# Nanobody design against a phage-related protein from Bacillota

Target, possibly one domain of the protein: MNLPEVKEWLRIDGNDEDSTLDMLIGASQDFLRNSTGYEYEESNNLAKMYCLVLITDWYENRELIGEKPSDKIRLTIQSIATQLKYSYGGDD

Starting nanobody (VHH), numbered sequentially along the chain: QVQLQESGGGLVQAGGSLRLSCAASGRTSSIILMGWFRQAPGKEREFVAAILIRIGLTYDADSVKGRFAISRDNAKNTVYLQMNSLKPEDTAVYYCAALALESDGGLLQLNDYWGQGTQVTVSS

Predicted structure:
């Protein structure tokens, strides 16, 4: 995923937050790898969904970047992570 | 602040089709993702399909890929699960779920919402 996609997703105009959004993209892909074992690929729509939900959560709560998702969305996010692990997840 | 109502479940013969609907009401403009989960008796809840409401990106689980398709009608705040080539192992309660980005005391937060479920039974 790229910066324009994330800006469209978050409905952000302008370029003032570009470096923050670039960091969030990278952090989300790192978190995906660390939590599921799956290395992000643009062709995997579930991985993109996972990363975009994380970016949304962290964009709204910036002190939590790289932290586990909030309790209020834990069931949905954990279900997506579990599917990624079982379908695509790497070994160790 | 978001309510989800599933419909379209029922009894169907193997090889048949059903279309599930999930109508959202309340603060539907806050919804960013909707999806379907299912749970068969004695099994863990399984992720089936999801759609990102804002951009239309879809995913179908490998167990249903090619047979099930999620779609949306944003004007009706409804998502659909078209289920084709049904098998007895598709028998489950199907739950609709949504993630909504909501304001709570001036802070935006993501919240989960779930429907009550609809039974799908596929007989051989």
């Amino acid at each position: 995923m790229n910066l324009p996609e994330v800006k469209e997703w978050l409905r952000i105009d302008g370029n003032d937050e570009d470096s923050t959004l670039d960091m969030l993209i990278g952090a989300s892909q790192d978190f995906l790898r660390n939590s599921t074992g799956y290395e992000y690929e643009e062709s995997n729509n579930l991985a993109k969904m996972y990363c975009l939900v994380l970016i949304t959560d962290w964009y709204e709560n910036r002190e939590l970047i790289g932290e586990k998702p909030s309790d209020k969305i834990r069931l949905t996010i954990q279900s997506i992570a579990t599917q990624l692990k079982y379908s695509y997840g790497g070994d160790d | 602040q978001v309510q989800l109502q599933e419909s379209g479940g029922g009894l169907v013969q193997a090889g048949g089709s059903l279309r599930l609907s999930c109508a959202a009401s309340g603060r539907t403009s806050s919804i960013i993702l909707m999806g379907w989960f299912r749970q068969a008796p004695g099994k863990e809840r399984e992720f089936v399909a999801a759609i990102l409401i804002r951009i239309g990106l879809t995913y179908d689980a490998d167990s249903v890929k090619g047979r099930f398709a999620i779609s949306r009608d944003n004007a009706k705040n409804t998502v659909y699960l078209q289920m084709n080539s049904l098998k007895p192992e598709d028998t489950a309660v199907y739950y609709c779920a949504a993630l909504a980005l909501e304001s709570d005391g001036g802070l935006l937060q993501l919240n989960d919402y779930w429907g009550q479920g609809t039974q799908v039974t596929v007989s051989s």

All structures and binding outcomes here are computed, and none is measured.

## CDR2 and CDR3 around target W9 and D57

The first variant combines R54W and L110T. In CDR2, R54 hydrogen-bonds to the backbone of target W9 and packs against W9 and R11, despite sharing the latter's charge. In CDR3, L110 rests on target D57. The pair is expected to reduce affinity sharply, so the starting sequence remains the working design. No reliable pose emerges, and the two effects cannot be separated here.

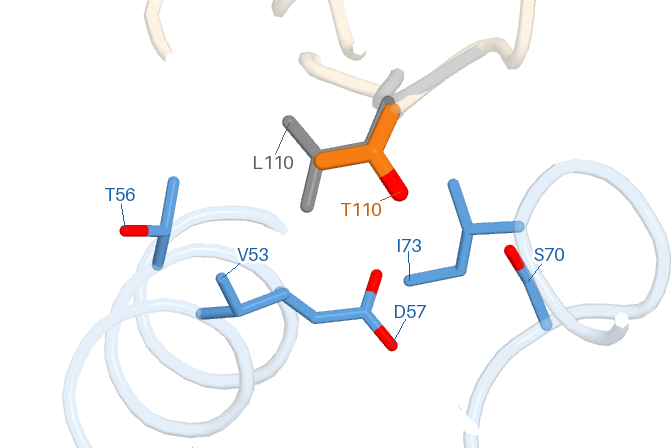
L110T overlaid on the earlier pose near target V53, T56, D57 and I73, with the old side chain gray, the new one orange and target residues blue. Each close-up shows one of several predicted models, with close polar atoms joined by dashes; only those that persist from model to model count as bonds in the text.

L52Y changes the CDR2 leucine that packs against target W9 and M49. It is a much poorer predicted binder, with no dependable placement on the target. This hydrophobic spot probably fits leucine too closely to accept a ring and a hydroxyl.

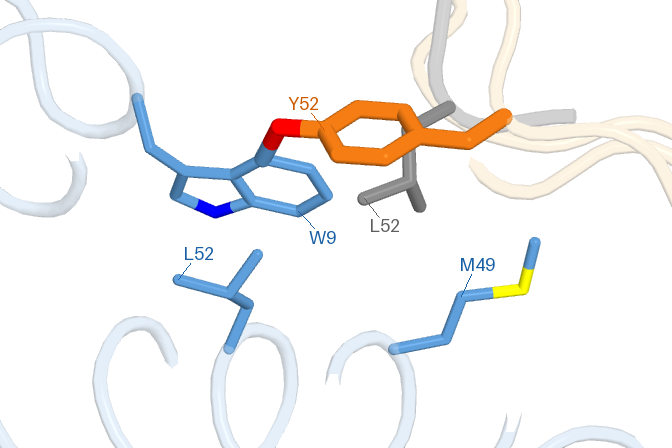
L52Y beside target W9, M49 and L52.

Next, L110T alone replaces the leucine on target D57. It underperforms in silico, and the pose is uncertain. Threonine may lack the reach and nonpolar surface needed here. The loss is smaller than in the first variant, suggesting that R54W carries its own cost.

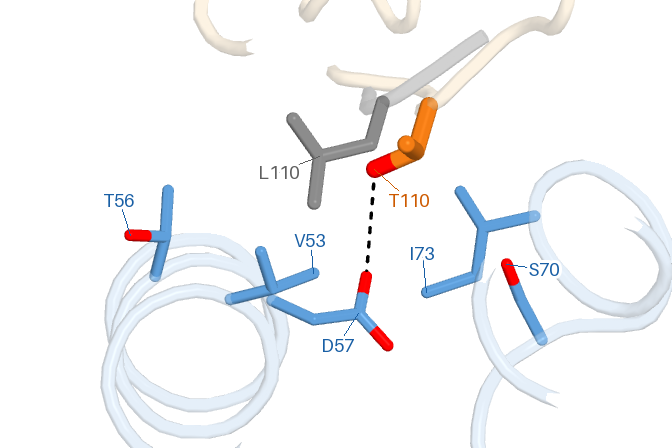
L110T near target V53, T56, D57 and I73.

L52V and L110V shorten the leucines that meet target W9 and M49, and target D57, respectively. Together they are predicted to be very harmful, leaving the complex poorly defined. Valine is hydrophobic too, so length and shape likely matter at one or both sites.

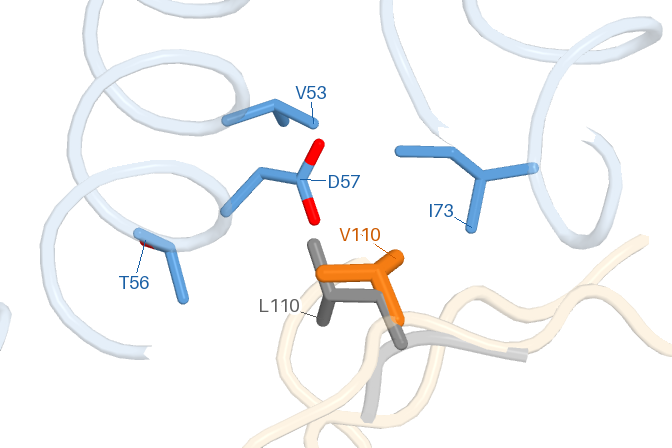
L110V overlaid on the earlier pose near target V53, T56, D57 and I73.

## CDR3 around target T76 and E60, and the neighboring loops

L99I and D112E are both in CDR3. L99 touches target V53, while D112 hydrogen-bonds to target T76, including its backbone. This variant outperforms in silico and becomes the working design. I99 keeps V53 and adds T76. E112 retains the T76 bonds, bonds to the backbone of target L75, pairs backbone to backbone with target K72, and packs along K72, I73 and L75. Glutamate's extra carbon plausibly helps it reach this stretch, although the gain belongs to the pair.

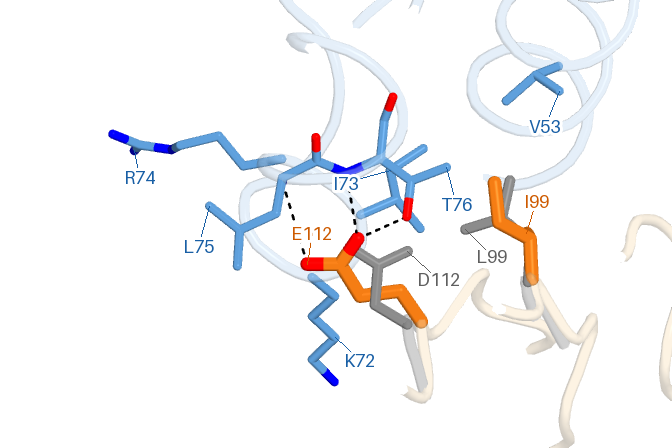
D112E and L99I with target V53 and K72 through T76.

L33R alters a CDR1 residue that grazes target V53, and T58V a CDR2 residue whose backbone bonds to target N45. Predicted binding is far poorer, and no convincing pose forms. A charge pushed toward a nonpolar surface is a plausible cause, but T58V may contribute.

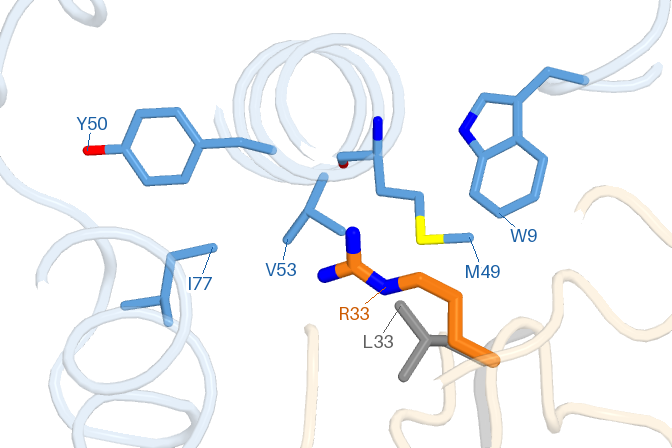
L33R overlaid on the earlier pose near target W9, M49, Y50 and V53.

I32Y and L101A replace the CDR1 residue on target W9 and the CDR3 residue on target T56. The combination is expected to reduce affinity. Y32 touches both W9 and T56, but A101 has no lasting contact, and binder D62 loses its bond to target Y88. The tyrosine may not make up for the missing leucine.

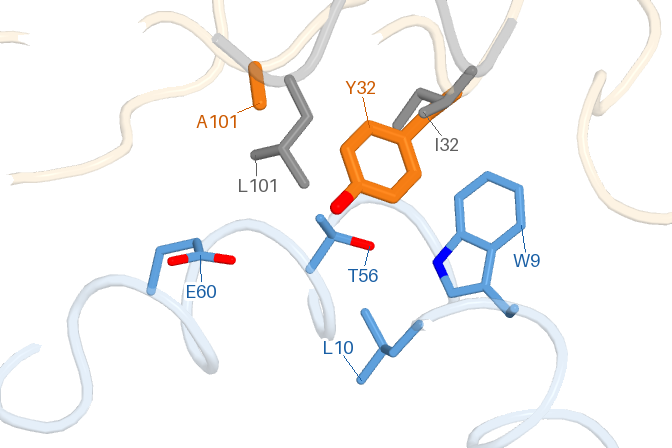
I32Y and L101A with target W9, L10, T56 and E60.

R54Y replaces the arginine that bonds to target W9 and lies against R11, while L108N replaces a CDR3 leucine on target E60. The result is a poorer predicted binder. N108 still meets E60, now joined by binder L101, but Y54 only brushes R11. Losing the bond and packing at W9 probably outweighs any relief of charge repulsion.

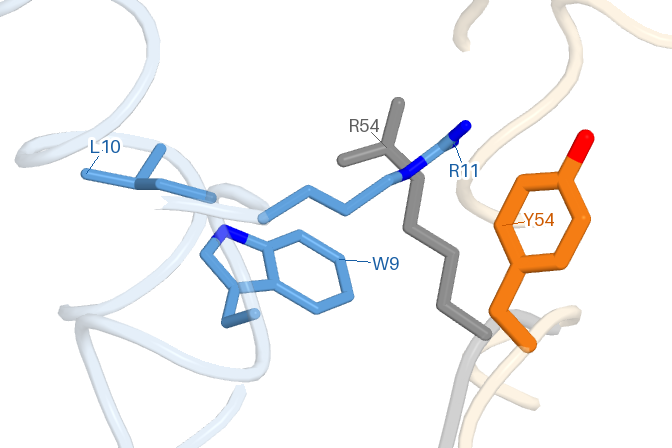
R54Y beside target W9, L10 and R11.

L108R changes that same leucine on target E60, this time alone. It is expected to enhance affinity and joins the working design. R108 packs against E60, as does binder L101. A positive charge beside the glutamate is the likely benefit, and later models show a salt bridge between them.

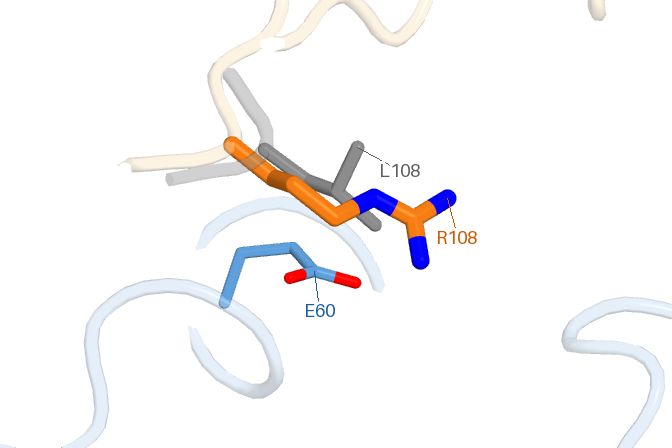
L108R beside target E60.

## CDR1 and CDR2 around target W9, N45 and M49

L57R replaces the CDR2 leucine lying across target N45, K48 and M49. It underperforms badly in silico and has no trustworthy pose. Arginine probably disturbs the nonpolar packing and may be repelled by K48.

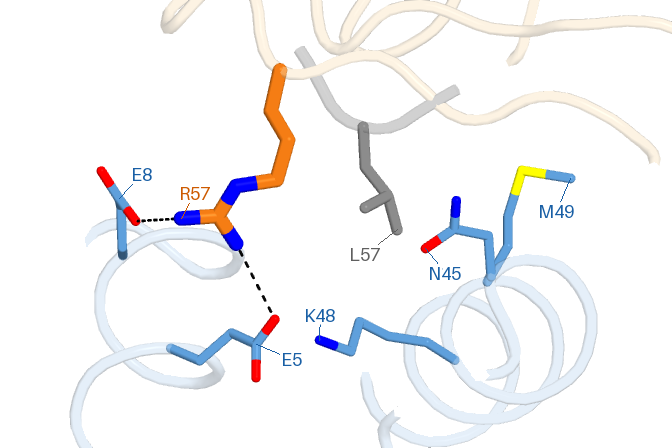
L57R near target E5, E8, N45, K48 and M49.

I32L changes the residue on target W9, and L107K a CDR3 residue with no consistent target contact. The pair is predicted to be helpful, and both are carried forward. L32 stays on W9, while K107 just reaches target N61. These small differences do not reveal which change matters.

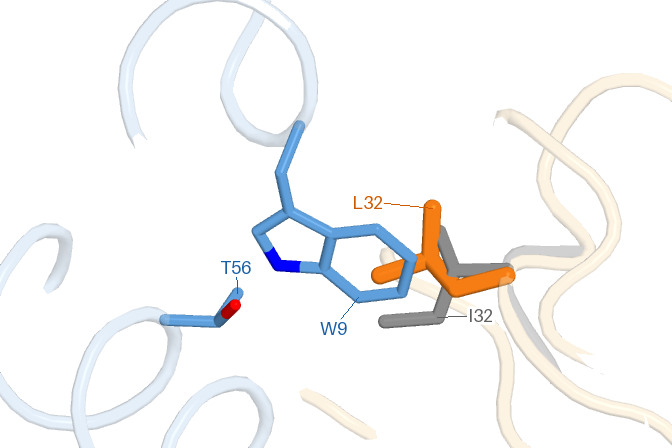
I32L beside target W9 and T56.

A50V and T58W enlarge two CDR2 residues: A50 sits against target M49, and T58 makes the backbone bond to target N45. Affinity is expected to drop steeply. Both contacts survive, and new ones appear, including binder Q109 with target K72 and binder D62 with target S87. The contacts leave the loss unexplained, though the added bulk may strain CDR2.

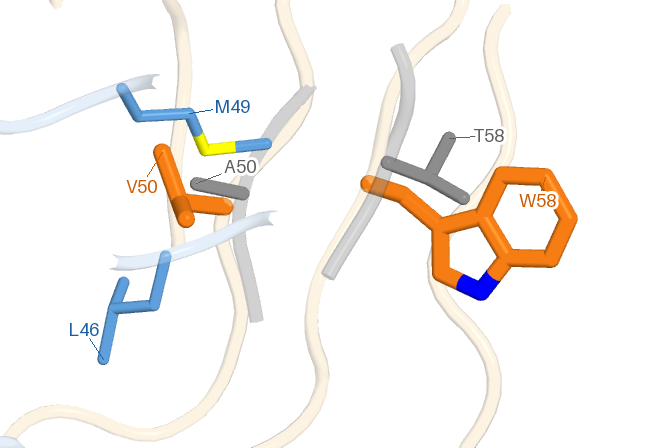
T58W and A50V near target L46 and M49.

L52R and R108Y replace the leucine on target W9 and M49 and the arginine salt-bridged to target E60. This is a far poorer predicted binder, without a settled pose. It removes an ion pair and puts a charge in a hydrophobic spot, either of which could be costly.

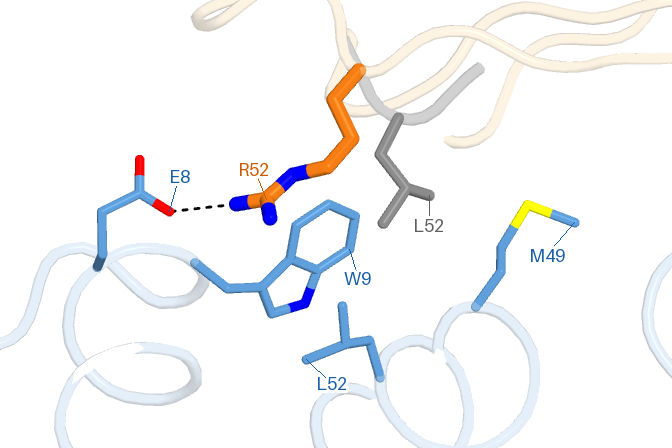
L52R among target E8, W9, M49 and L52.

## The loop margins and the contacts beside them

M34V in CDR1 and E102D in CDR3 change residues that make no regular contact with the target. The variant outperforms in silico and becomes the working design. Neither new residue engages the target either. Binder I99 gains target V53 and binder N111 gains target K72, while contacts with target T56, T76 and Y88 are lost elsewhere. An effect on loop shape is possible, but the contacts offer no clear explanation.

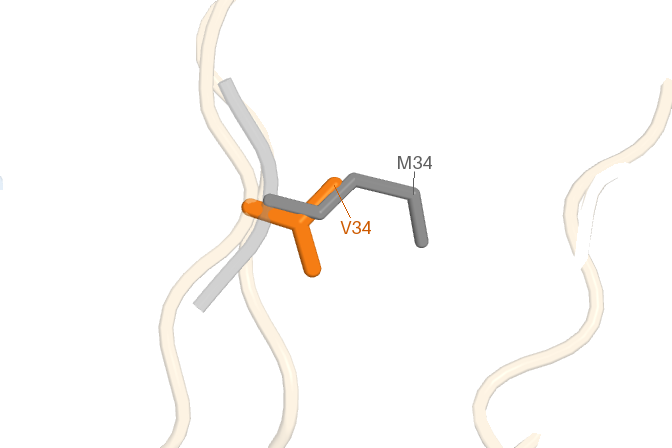
M34V, with no target residue close enough to draw.

L57V shortens the leucine on target N45, K48 and M49, while L110Y enlarges the one now touching target T56, D57 and I73. Together they are predicted to be very harmful. V57 loses M49. Y110 keeps its neighbors and adds packing and a backbone bond at target V53, but binder I99 loses V53 and binder N111 loses target K72. Tyrosine may crowd the loop while valine leaves a gap.

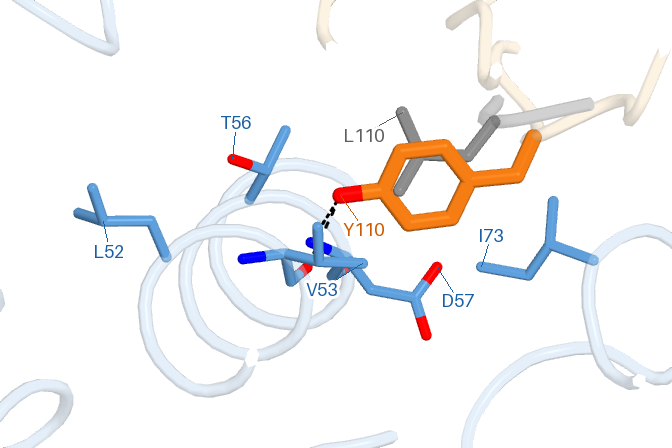
L110Y among target L52, V53, T56, D57 and I73.

D104Y changes a CDR3 aspartate that has no sustained target contact. It is predicted to be harmless but no improvement, so D104 stays. The tyrosine also remains clear of the target, which probably explains the indifference.

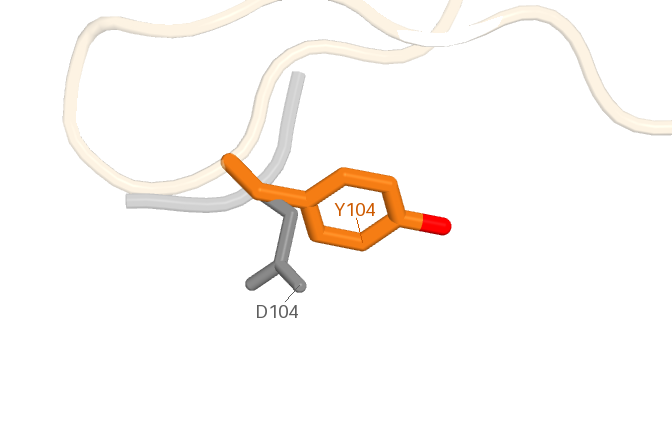
D104Y, with no target residue close enough to draw.

I55P and L57V are both in CDR2, where I55 lightly touches target E8 and L57 covers target N45, K48 and M49. The variant underperforms in silico. P55 has no stable contact, V57 keeps only N45, and binder R54 stops packing on target W9. Valine again seems too short, and proline may reshape the loop.

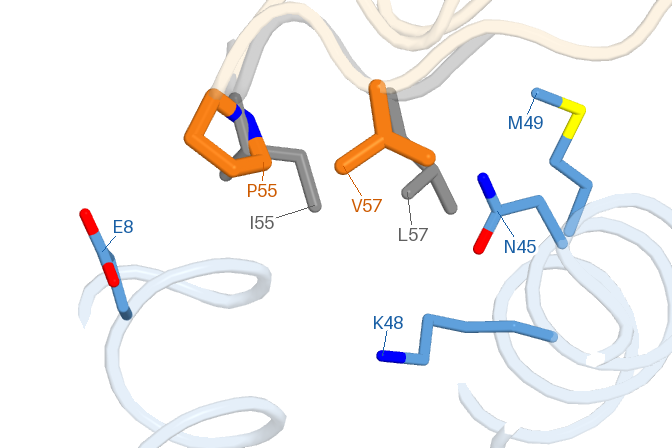
L57V and I55P near target E8, N45, K48 and M49.

I51G removes a CDR2 side chain that skims target M49, and L52I rebranches the leucine on target W9 and M49. The pair is expected to reduce affinity greatly. Both positions keep their contacts, but binder A50 and Y59 lose M49, and new bonds to target E8 and K72 do not compensate. Glycine may loosen the strand, or isoleucine may fit less well.

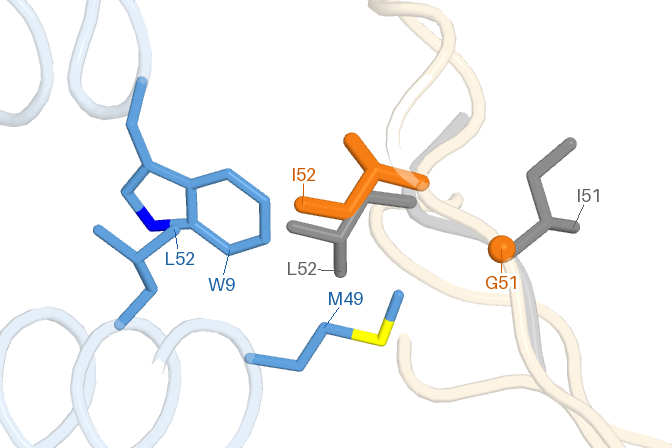
L52I and I51G near target W9, M49 and L52.

N111Y replaces the CDR3 asparagine resting on target K72. It is a much poorer predicted binder, and its pose is unreliable. A large ring may disrupt the way neighboring binder E112 meets the target backbone.

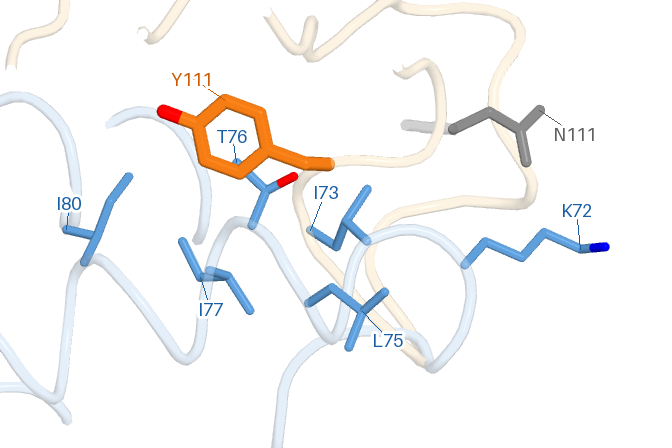
N111Y overlaid on the earlier pose near target K72, I73, L75, T76, I77 and I80.

## The resulting interface

The best design overall carries I32L, M34V, L99I, E102D, L107K, L108R and D112E. It far outperforms the start in silico, with a confidently modelled interface.

Its sequence: QVQLQESGGGLVQAGGSLRLSCAASGRTSSILLVGWFRQAPGKEREFVAAILIRIGLTYDADSVKGRFAISRDNAKNTVYLQMNSLKPEDTAVYYCAAIALDSDGGKRQLNEYWGQGTQVTVSS

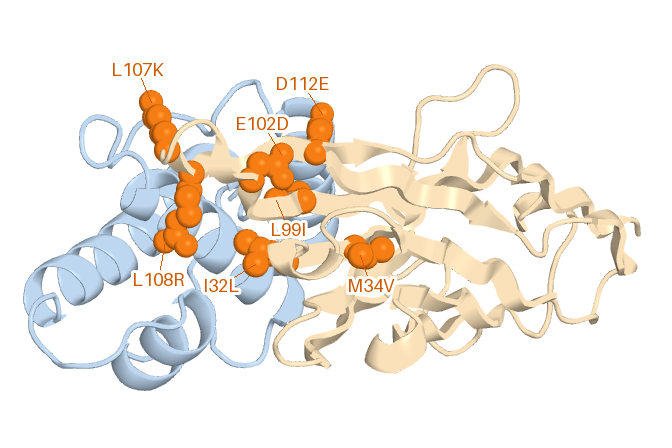
The final complex, with the target pale blue, the binder pale orange and side chains that differ from the start as orange spheres.

## What the target wants

Around target W9 and M49, the predictions favor close-fitting nonpolar side chains: leucine at binder 32, 52 and 57, and alanine at 50. R54 bonds to the backbone of target W9, and both variants with an aromatic there fare worse. Every variant replacing L52 or L57 also does, although only L52Y and L57R are tested alone.

In CDR3, they favor arginine at 108 opposite target E60, leucine at 110 against target T56, D57 and I73, and the compact N111 beside target K72. I99 and E112, favored as a pair, engage target V53 and the stretch from K72 to T76. Binder F37, F47, Y59 and W114 add aromatic contacts but are never varied.

The predictions argue against charges in the hydrophobic patch, shortened leucines and large rings at 52 or 111. Extra contacts alone are a poor guide, since several variants gain them and still lose predicted affinity.